# Reading an interface: a minibinder for olive Membrin-11-like

Target, Membrin-11-like from Olea europaea subsp. europaea (possibly one domain of the protein): MATGGGGNLSELYSNSKRLLLKTRDALERLERLEYKSSSVSSSLSTSNGVVSGTSDDPSIVIRRDIIQIQSLCSDMDRLWRSIAAKSQRDLWKIKVKQVAEEVDSLKASLDKYVSRHQ

Starting binder, 69 residues: SALLERLRRVLRELEREGASASLRRAARRAYRRARRIGAGGWSDDFIDEIQDVIAYAREILREARARRN

In silico complex, binder last:
């Protein structure tokens, strides 16, 4: 059902910010190699348990989350443009732009990490 | 305010536990901004941000402490 513009936009924004927080932390842990070592140490049980888990690689999980945030940004970008009240439209334009810049930064950092460790 | 005090406590614990720099920075930024604005001026979105930082920090701290056992 159609929702109030501000309400839906606020929910998408909150979800994107929560994902950004978690994803940035996960990427920093991966960059330290300690996180990657923990993922590899699950090799105690071998790769057998990853039959359906092609996403056990931390970098793949982080990329999936980045794609999710980019999808949220696309939805928010569409929504703020339709806000009638100028002050609210300007406010949300800034908020969505900030999220987009943050996720772009995460994507760039992940791409650099993957380039160095492939 | 109670929320600000909770944020301050998790920030101290994140620093004590050596949590990631990005998480510590996020908590520190939220705390400094919350103090600067004052509780009466916090928007609903900012309150959500503070609550998300606290919830995630507590999850990370629980995991770190459980790993020591």
């Amino acid at each position: 059902m159609a929702t109030g513009g501000g309400g839906n936009l606020s929910e998408l924004y909150s979800n994107s910010k929560r994902l950004l927080l978690k994803t940035r932390d996960a990427l920093e842990r991966l960059e330290r190699l300690e996180y990657k070592s923990s993922s590899v140490s699950s090799s105690l049980s071998t790769s057998n348990g990853v039959v359906s888990g092609t996403s056990d690689d931390p970098s793949i999980v982080i990329r999936r989350d980045i794609i999710q945030i980019q999808s949220l940004c696309s939805d928010m970008d569409r929504l703020w443009r339709s806000i009638a009240a100028k002050s609210q439209r300007d406010l949300w334009k800034i908020k969505v732009k900030q999220v987009a810049e943050e996720v772009d930064s995460l994507k760039a950092s992940l791409d650099k990490y993957v380039s160095r460790h492939q | 305010s109670a929320l600000l005090e909770r944020l301050r406590r998790v920030l101290r614990e994140l620093e004590r536990e050596g949590a990631s720099a990005s998480l510590r920075r996020a908590a520190r930024r939220a705390y400094r901004r919350a103090r600067r604005i004052g509780a009466g001026g916090w928007s609903d979105d900012f309150i959500d941000e503070i609550q998300d930082v606290i919830a995630y920090a507590r999850e990370i701290l629980r995991e770190a402490r459980a790993r020591r056992n």

The site is mostly helical and highly polar. Target S10, Y13 and S14 lie at one end, near W92 and K95. R18, L21 and K22 occupy the middle, and R24, D25, E28, R29 and R32 form a charged far end. The binder covers that far end with a loop and the start of helix 2, while helix 3 runs along the rest, presenting D45, D48, D52 and Y56.

All structures and outcomes here are model predictions, not experimental results. Each candidate carries substitutions in the binder and is compared with the parent, meaning the best design so far.

## 1. D52->E

For D52->E, the predicted verdict is strongly detrimental. In the parent, binder D52 lies against target R18 and forms a salt bridge with it. Glutamate keeps the charge and adds one methylene, yet the model cannot place the candidate with confidence. The likely lesson is that this ion pair depends on reach as well as charge. The starting design remains the parent.

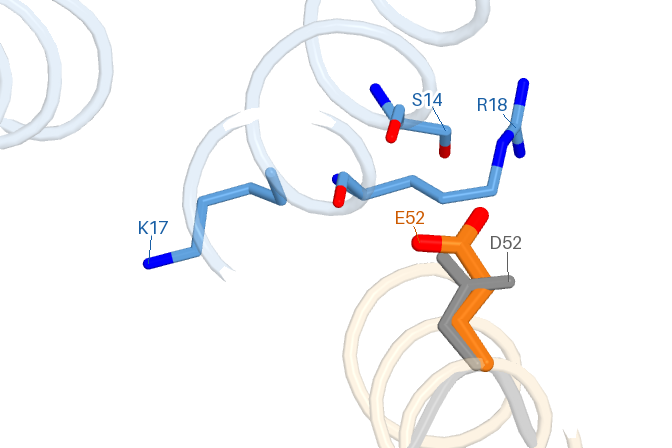
D52->E overlaid on the parent's pose near target S14, K17 and R18, with the old side chain gray, the new one orange and target residues blue. These views use one predicted model apiece and draw its polar contacts as dashes; the text goes by what most predictions agree on, which may be fewer bonds.

## 2. S20->T

Owing to S20->T, the modelled complex strengthens. Binder position 20 sits in the loop before helix 2. Like serine, threonine hydrogen-bonds to target D25 and rests against target E28, and the backbone of binder G18 now gains a hydrogen bond to target R32. A branched side chain may steady the loop while preserving the useful hydroxyl. This candidate becomes the parent.

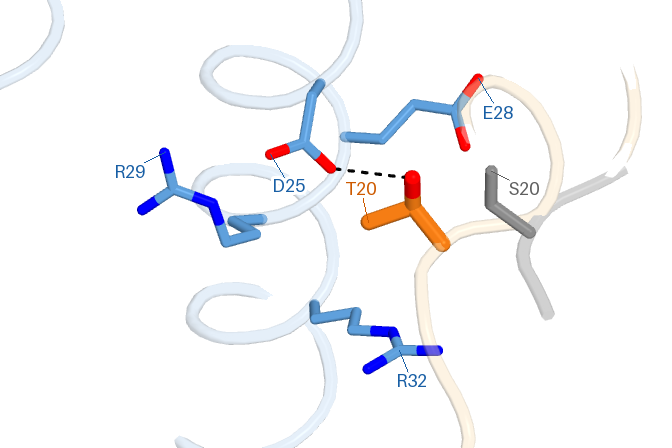
S20->T with target D25, E28, R29 and R32.

## 3. R67->A

Next to the parent, the R67->A candidate is predicted to bind about equally well. Position 67 is near the end of binder helix 3, and neither arginine nor alanine makes lasting contact with the target. Removing a long, charged side chain here seems to matter little. The parent keeps R67.

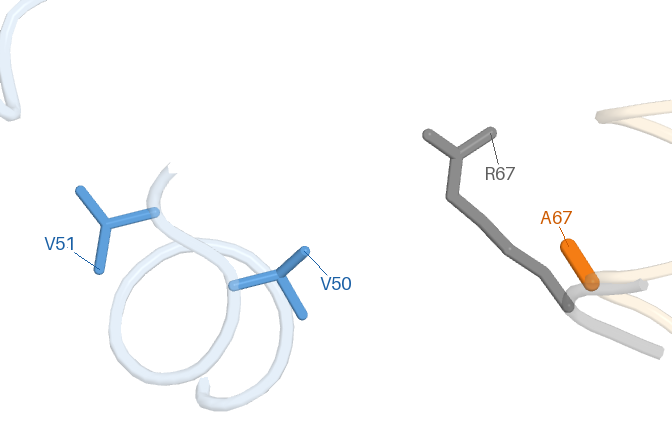
R67->A with target V50 and V51.

## 4. L23->F + V53->T

The computed verdict on L23->F + V53->T is heavily unfavorable. Binder L23, on helix 2, packs against target L21, while V53, on helix 3, just grazes it. The candidate has no reliable pose. Phenylalanine may crowd this small hydrophobic patch, and threonine brings a hydroxyl to it, but the two effects cannot be separated. Neither is kept.

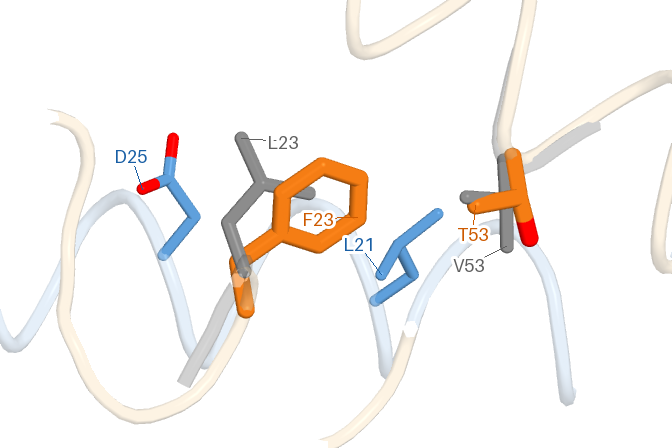
L23->F + V53->T overlaid on the parent's pose, with target L21 and D25.

## 5. A19->R + R67->H

With A19->R + R67->H, the predicted complex weakens sharply, and no trustworthy pose emerges. In the parent, the backbone of binder A19 hydrogen-bonds to target R32, so an arginine here would bring like charges together. Since position 67 tolerates alanine and has no steady target contact, R19 is the likelier culprit, though it is not tested alone. The parent stands.

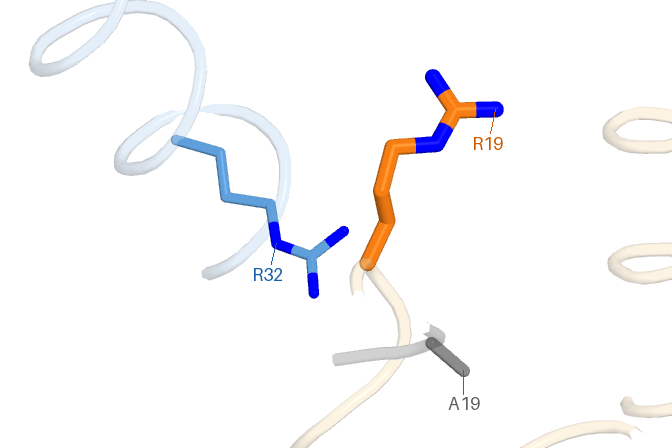
A19->R overlaid on the parent's pose beside target R32.

## 6. V53->F + R67->F

Compared with the parent, the V53->F + R67->F candidate is expected to bind far worse. The binder settles in a different pose. F53 leaves target L21 for target I94, and F67, at a previously unengaged position, meets target R24. Added aromatic surface may favor another placement, but new contacts do not by themselves make a better interface. Both substitutions are dropped.

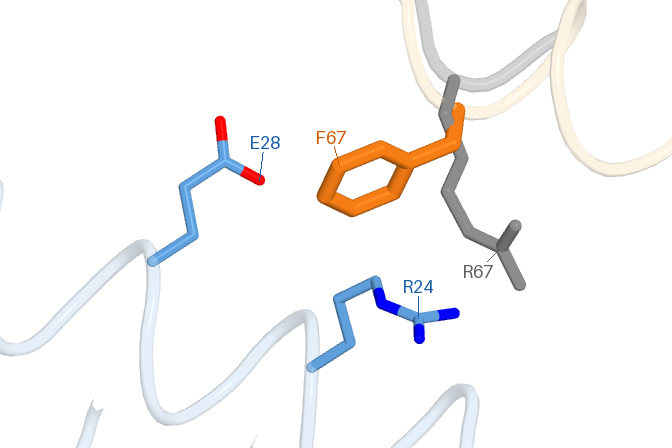
R67->F near target R24 and E28, with the parent superposed on the candidate's pose.

## 7. D45->L

D45->L is predicted to be severely detrimental. In the current parent, D45 on binder helix 3 hydrogen-bonds to target S10 and forms a salt bridge with target K95. Leucine has a similar branched shape but can do neither, and the model finds no dependable placement. This end of the interface apparently needs the polar group, so D45 stays.

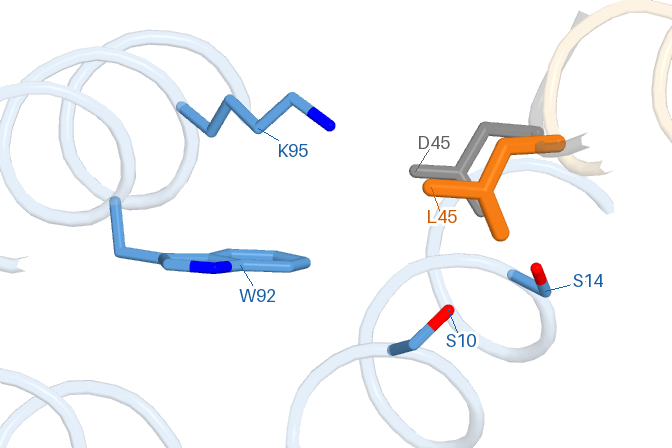
D45->L overlaid on the parent's pose, with target S10, S14, W92 and K95.

## 8. D45->E + V53->I

Owing to D45->E + V53->I, the computed complex grows stronger. Binder E45 keeps the hydrogen bond to target S10 and, though the K95 salt bridge is gone, now packs against target S10, Y13 and W92. I53 rests on target L21, which valine only brushed, and binder D48 gains packing against target S14.

Each substitution adds one carbon without changing chemical character, plausibly filling slack at the interface. The gain belongs to the pair, and this candidate becomes the parent.

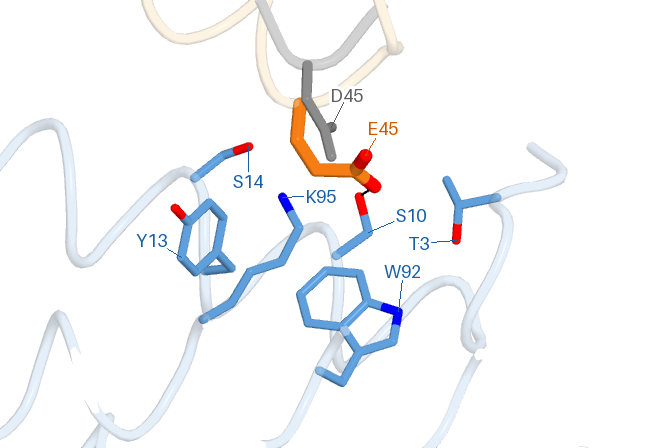
D45->E with target T3, S10, Y13, S14, W92 and K95.

## 9. Y56->H

Beside the parent, the Y56->H candidate binds much worse in the model. Y56, on binder helix 3, lies across target L21, K22 and D25 and hydrogen-bonds to target D25 and R29. With histidine there is no convincing pose. Its smaller ring probably cannot supply both the broad packing surface and the reach of tyrosine's hydroxyl. Y56 is retained.

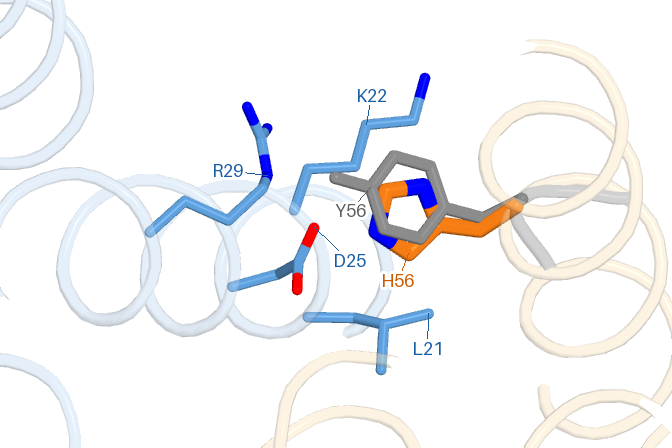
Y56->H overlaid on the parent's pose, with target L21, K22, D25 and R29.

## 10. E45->Y

For E45->Y, the prediction is a large loss. Tyrosine only skims target Y13, giving up glutamate's hydrogen bond to target S10 and its packing on S10 and W92. Binder D48 also stops packing against target S14. Aromatic neighbors do not guarantee room for another ring, and a slender, flexible acid seems to fit better. The parent is unchanged.

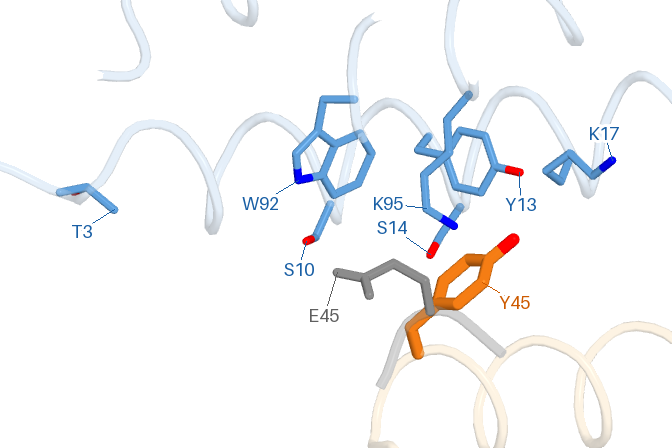
E45->Y with target S10, Y13, S14, K17, W92 and K95.

## 11. D48->T + I50->M

With D48->T + I50->M, the modelled complex weakens greatly. Binder D48 hydrogen-bonds to and packs against target S14, whereas T48 holds no steady contact and the pose changes. Position 50, also on helix 3, stays off the target with either side chain. Losing the carboxylate is a plausible cause, but methionine could also disturb the binder's own packing. Neither is carried forward.

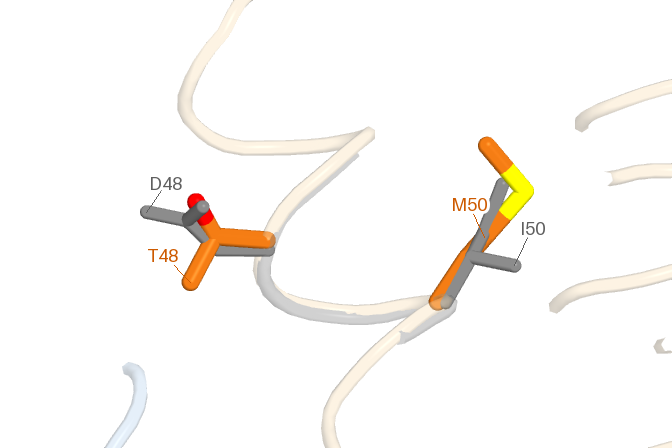
D48->T + I50->M with the parent superposed on the candidate's pose and no target residue near enough to draw.

## 12. S22->N + D52->Y

Relative to the parent, the S22->N + D52->Y candidate has far weaker predicted binding. On binder helix 2, N22 keeps serine's packing on target R24 and backbone hydrogen bond to target E28, but loses the side-chain bond and packing with E28. Y52 touches target R18 and L21 but cannot form the salt bridge.

Elsewhere, binder D48 and I53 lose their packing on target S14 and L21, while E45 gains a salt bridge to target K95. That gain apparently does not compensate, and the blame cannot be divided. The parent stays.

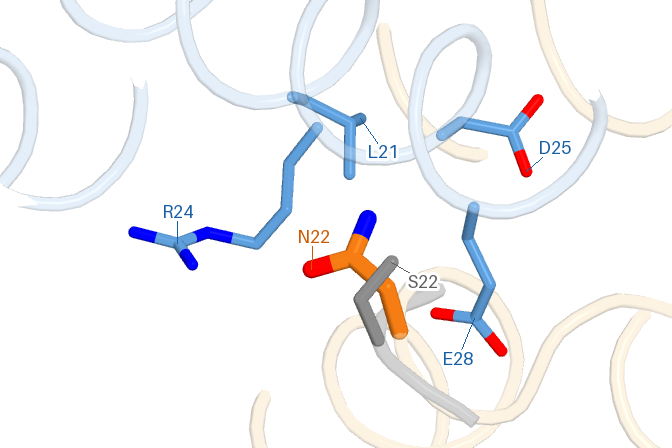
S22->N with target L21, R24, D25 and E28.

## 13. S22->K

The modelled verdict on S22->K is strongly detrimental. Lysine might seem a natural partner for target E28, but the candidate cannot be placed confidently. Binder S22 sits close against target R24 and E28, bonding to E28 through both backbone and side chain. A long cation probably fits this space poorly and may also be repelled by target R24. Serine is kept.

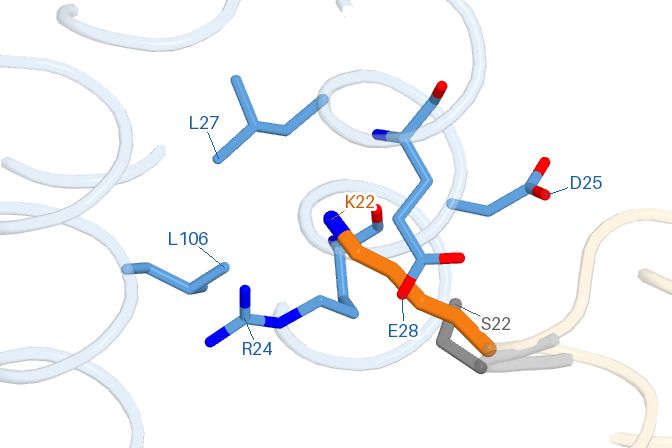
S22->K overlaid on the parent's pose, with target R24, D25, L27 and E28.

## 14. I37->E + I53->V

After I37->E + I53->V, the predicted complex holds about as well as before. Binder position 37 lies in a loop and has no steady target contact with either residue. V53 still packs against target L21, as isoleucine does. This hints that E45 supplies much of the gain in candidate 8, although the change at 37 prevents a clean comparison. The parent keeps I37 and I53.

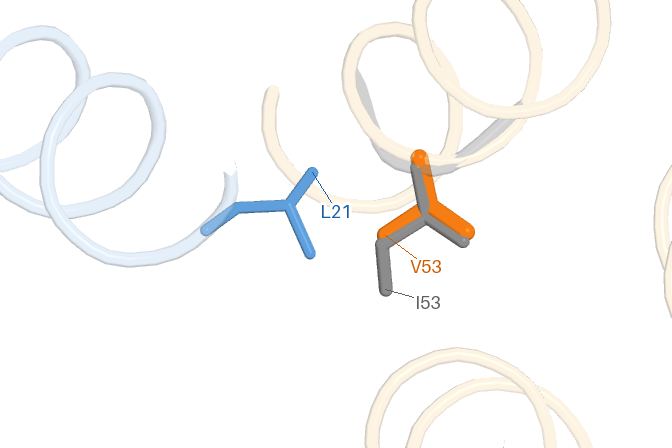
I53->V beside target L21.

## 15. D44->E + E45->R

Next to the parent, the D44->E + E45->R candidate is computed to bind far worse. On binder helix 3, E44 loses aspartate's faint contact with target T3. R45 merely brushes target S10 and S14, without glutamate's hydrogen bond or packing. Binder D48 loses its hold on target S14, and I53 its packing on target L21. Charge reversal at 45 is the natural suspect, though this pair cannot establish that. Both are discarded.

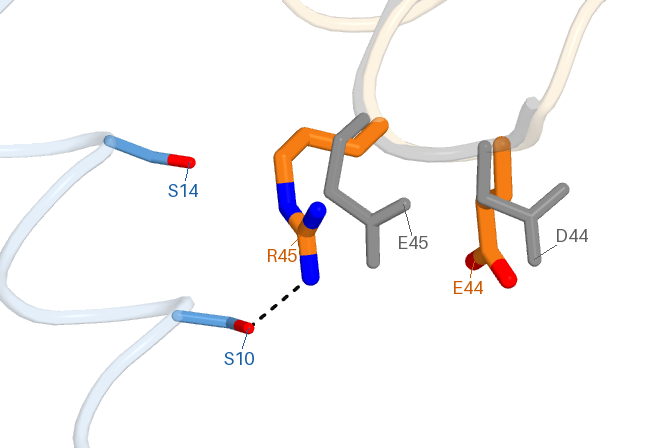
D44->E + E45->R near target S10 and S14, with the parent superposed on the candidate's pose.

## 16. S22->Q

S22->Q is judged highly detrimental by the model. The binder adopts another pose, in which Q22 lies against target I94 and K97 instead of R24 and E28. Glutamine is neutral and can hydrogen-bond, so charge repulsion cannot explain every loss at this position. Asparagine, lysine and glutamine are all larger than serine, which suggests a size limit. S22 remains.

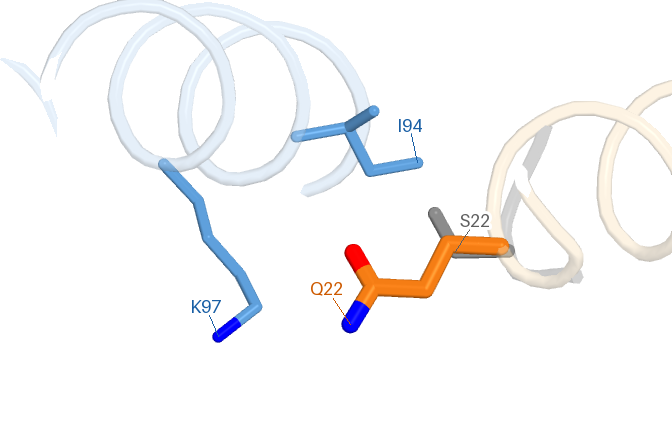
S22->Q near target I94 and K97, with the parent superposed on the candidate's pose.

## 17. L23->V + D44->N

Owing to L23->V + D44->N, the computed complex is much weaker. The pose shifts, and binder V23 contacts target D25 instead of L21. Binder I53 also leaves target L21, and N44 lacks the light touch on target T3. Valine may be too short to maintain the hydrophobic patch, although the lost charge at 44 may contribute. The parent is retained.

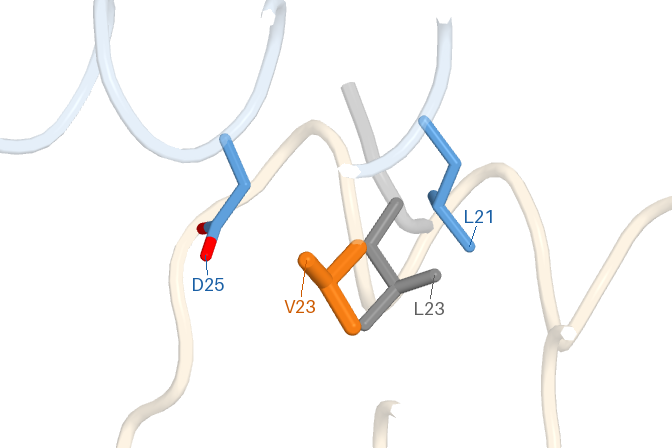
L23->V with target L21 and D25.

## 18. E45->L

Against the parent, the E45->L candidate is expected to bind much more weakly. Leucine packs on target K95 and Q98 instead of S10, Y13 and W92. Losses spread along the interface, as hydrogen bonds break between binder D48 and target S14, binder S22's side chain and target E28, and binder A19 and target R32. As in candidate 7, a purely hydrophobic side chain seems unable to anchor this end. E45 stays.

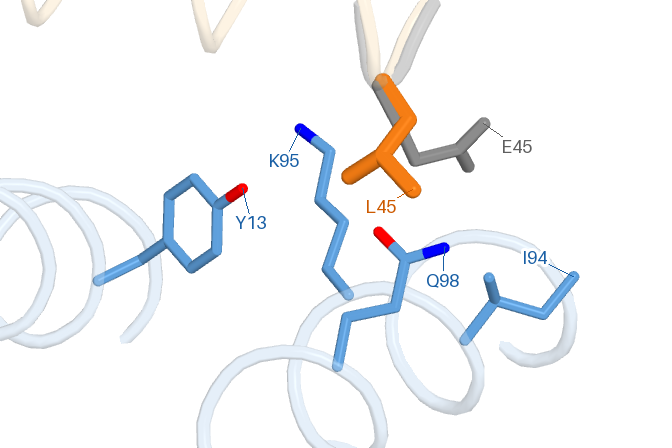
E45->L near target Y13, I94, K95 and Q98, with the parent superposed on the candidate's pose.

## 19. E45->R

For E45->R, the predicted verdict is sharply unfavorable. Arginine still packs against target S10 and Y13, but loses W92 and hydrogen-bonds to target S14 instead of S10. Binder D48 loses both its bond and its packing with target S14, and I53 comes off target L21. Arginine appears to displace a useful neighbor, and its charge may sit poorly near target K95. This substitution alone is enough for a large loss like that of candidate 15, and it is not kept.

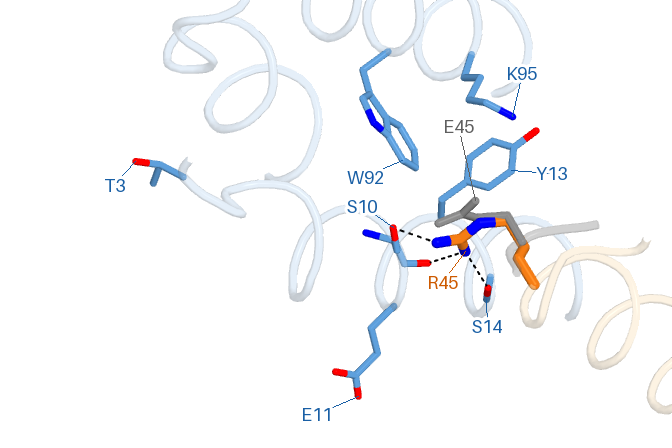
E45->R with target S10, E11, Y13, S14, W92 and K95.

## The resulting design

The best design overall is candidate 8, carrying S20->T + D45->E + V53->I. It is predicted to bind far better than the start, with a confidently modelled interface.

Final binder: SALLERLRRVLRELEREGATASLRRAARRAYRRARRIGAGGWSDEFIDEIQDIIAYAREILREARARRN

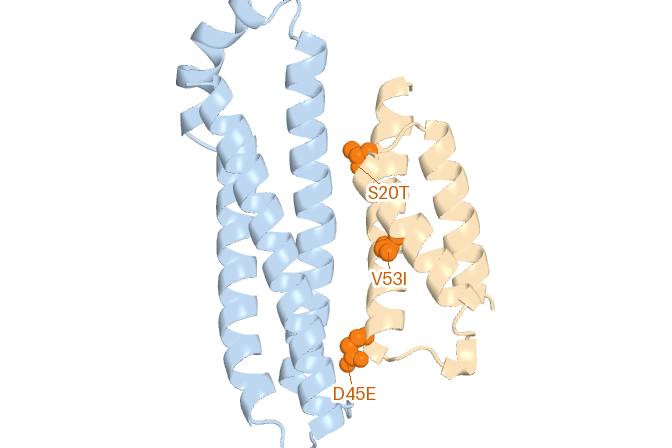
The whole final complex, with the target pale blue, the binder pale orange and side chains that differ from the start as orange spheres.

## What this target wants

At the charged end of the site, the predictions favor small binder residues. The backbone of G18 and A19 meets target R32, threonine at 20 bonds to target D25, and A21 and S22 hold target E28. Larger side chains at 22 all fare badly, and a positive charge at 19 is suspect.

In the middle, they favor moderate aliphatic side chains around target L21: leucine at 23 and isoleucine or valine at 53. Aspartate at 52 pairs with target R18, where even glutamate is disfavored. Tyrosine at 56 combines packing with hydrogen bonds to target D25 and R29, and histidine does not replace it.

At the other end, they favor acids: glutamate at 45 against target S10, Y13 and W92, and aspartate at 48 against target S14. Leucine, tyrosine and arginine are to be avoided at 45. The preferences at 19, 23, 48 and 53 are less certain because they rest on paired substitutions, while positions 37 and 67 tolerate at least some change. Throughout, the predicted gains come from adding a little bulk while preserving each side chain's chemistry, and only at certain positions.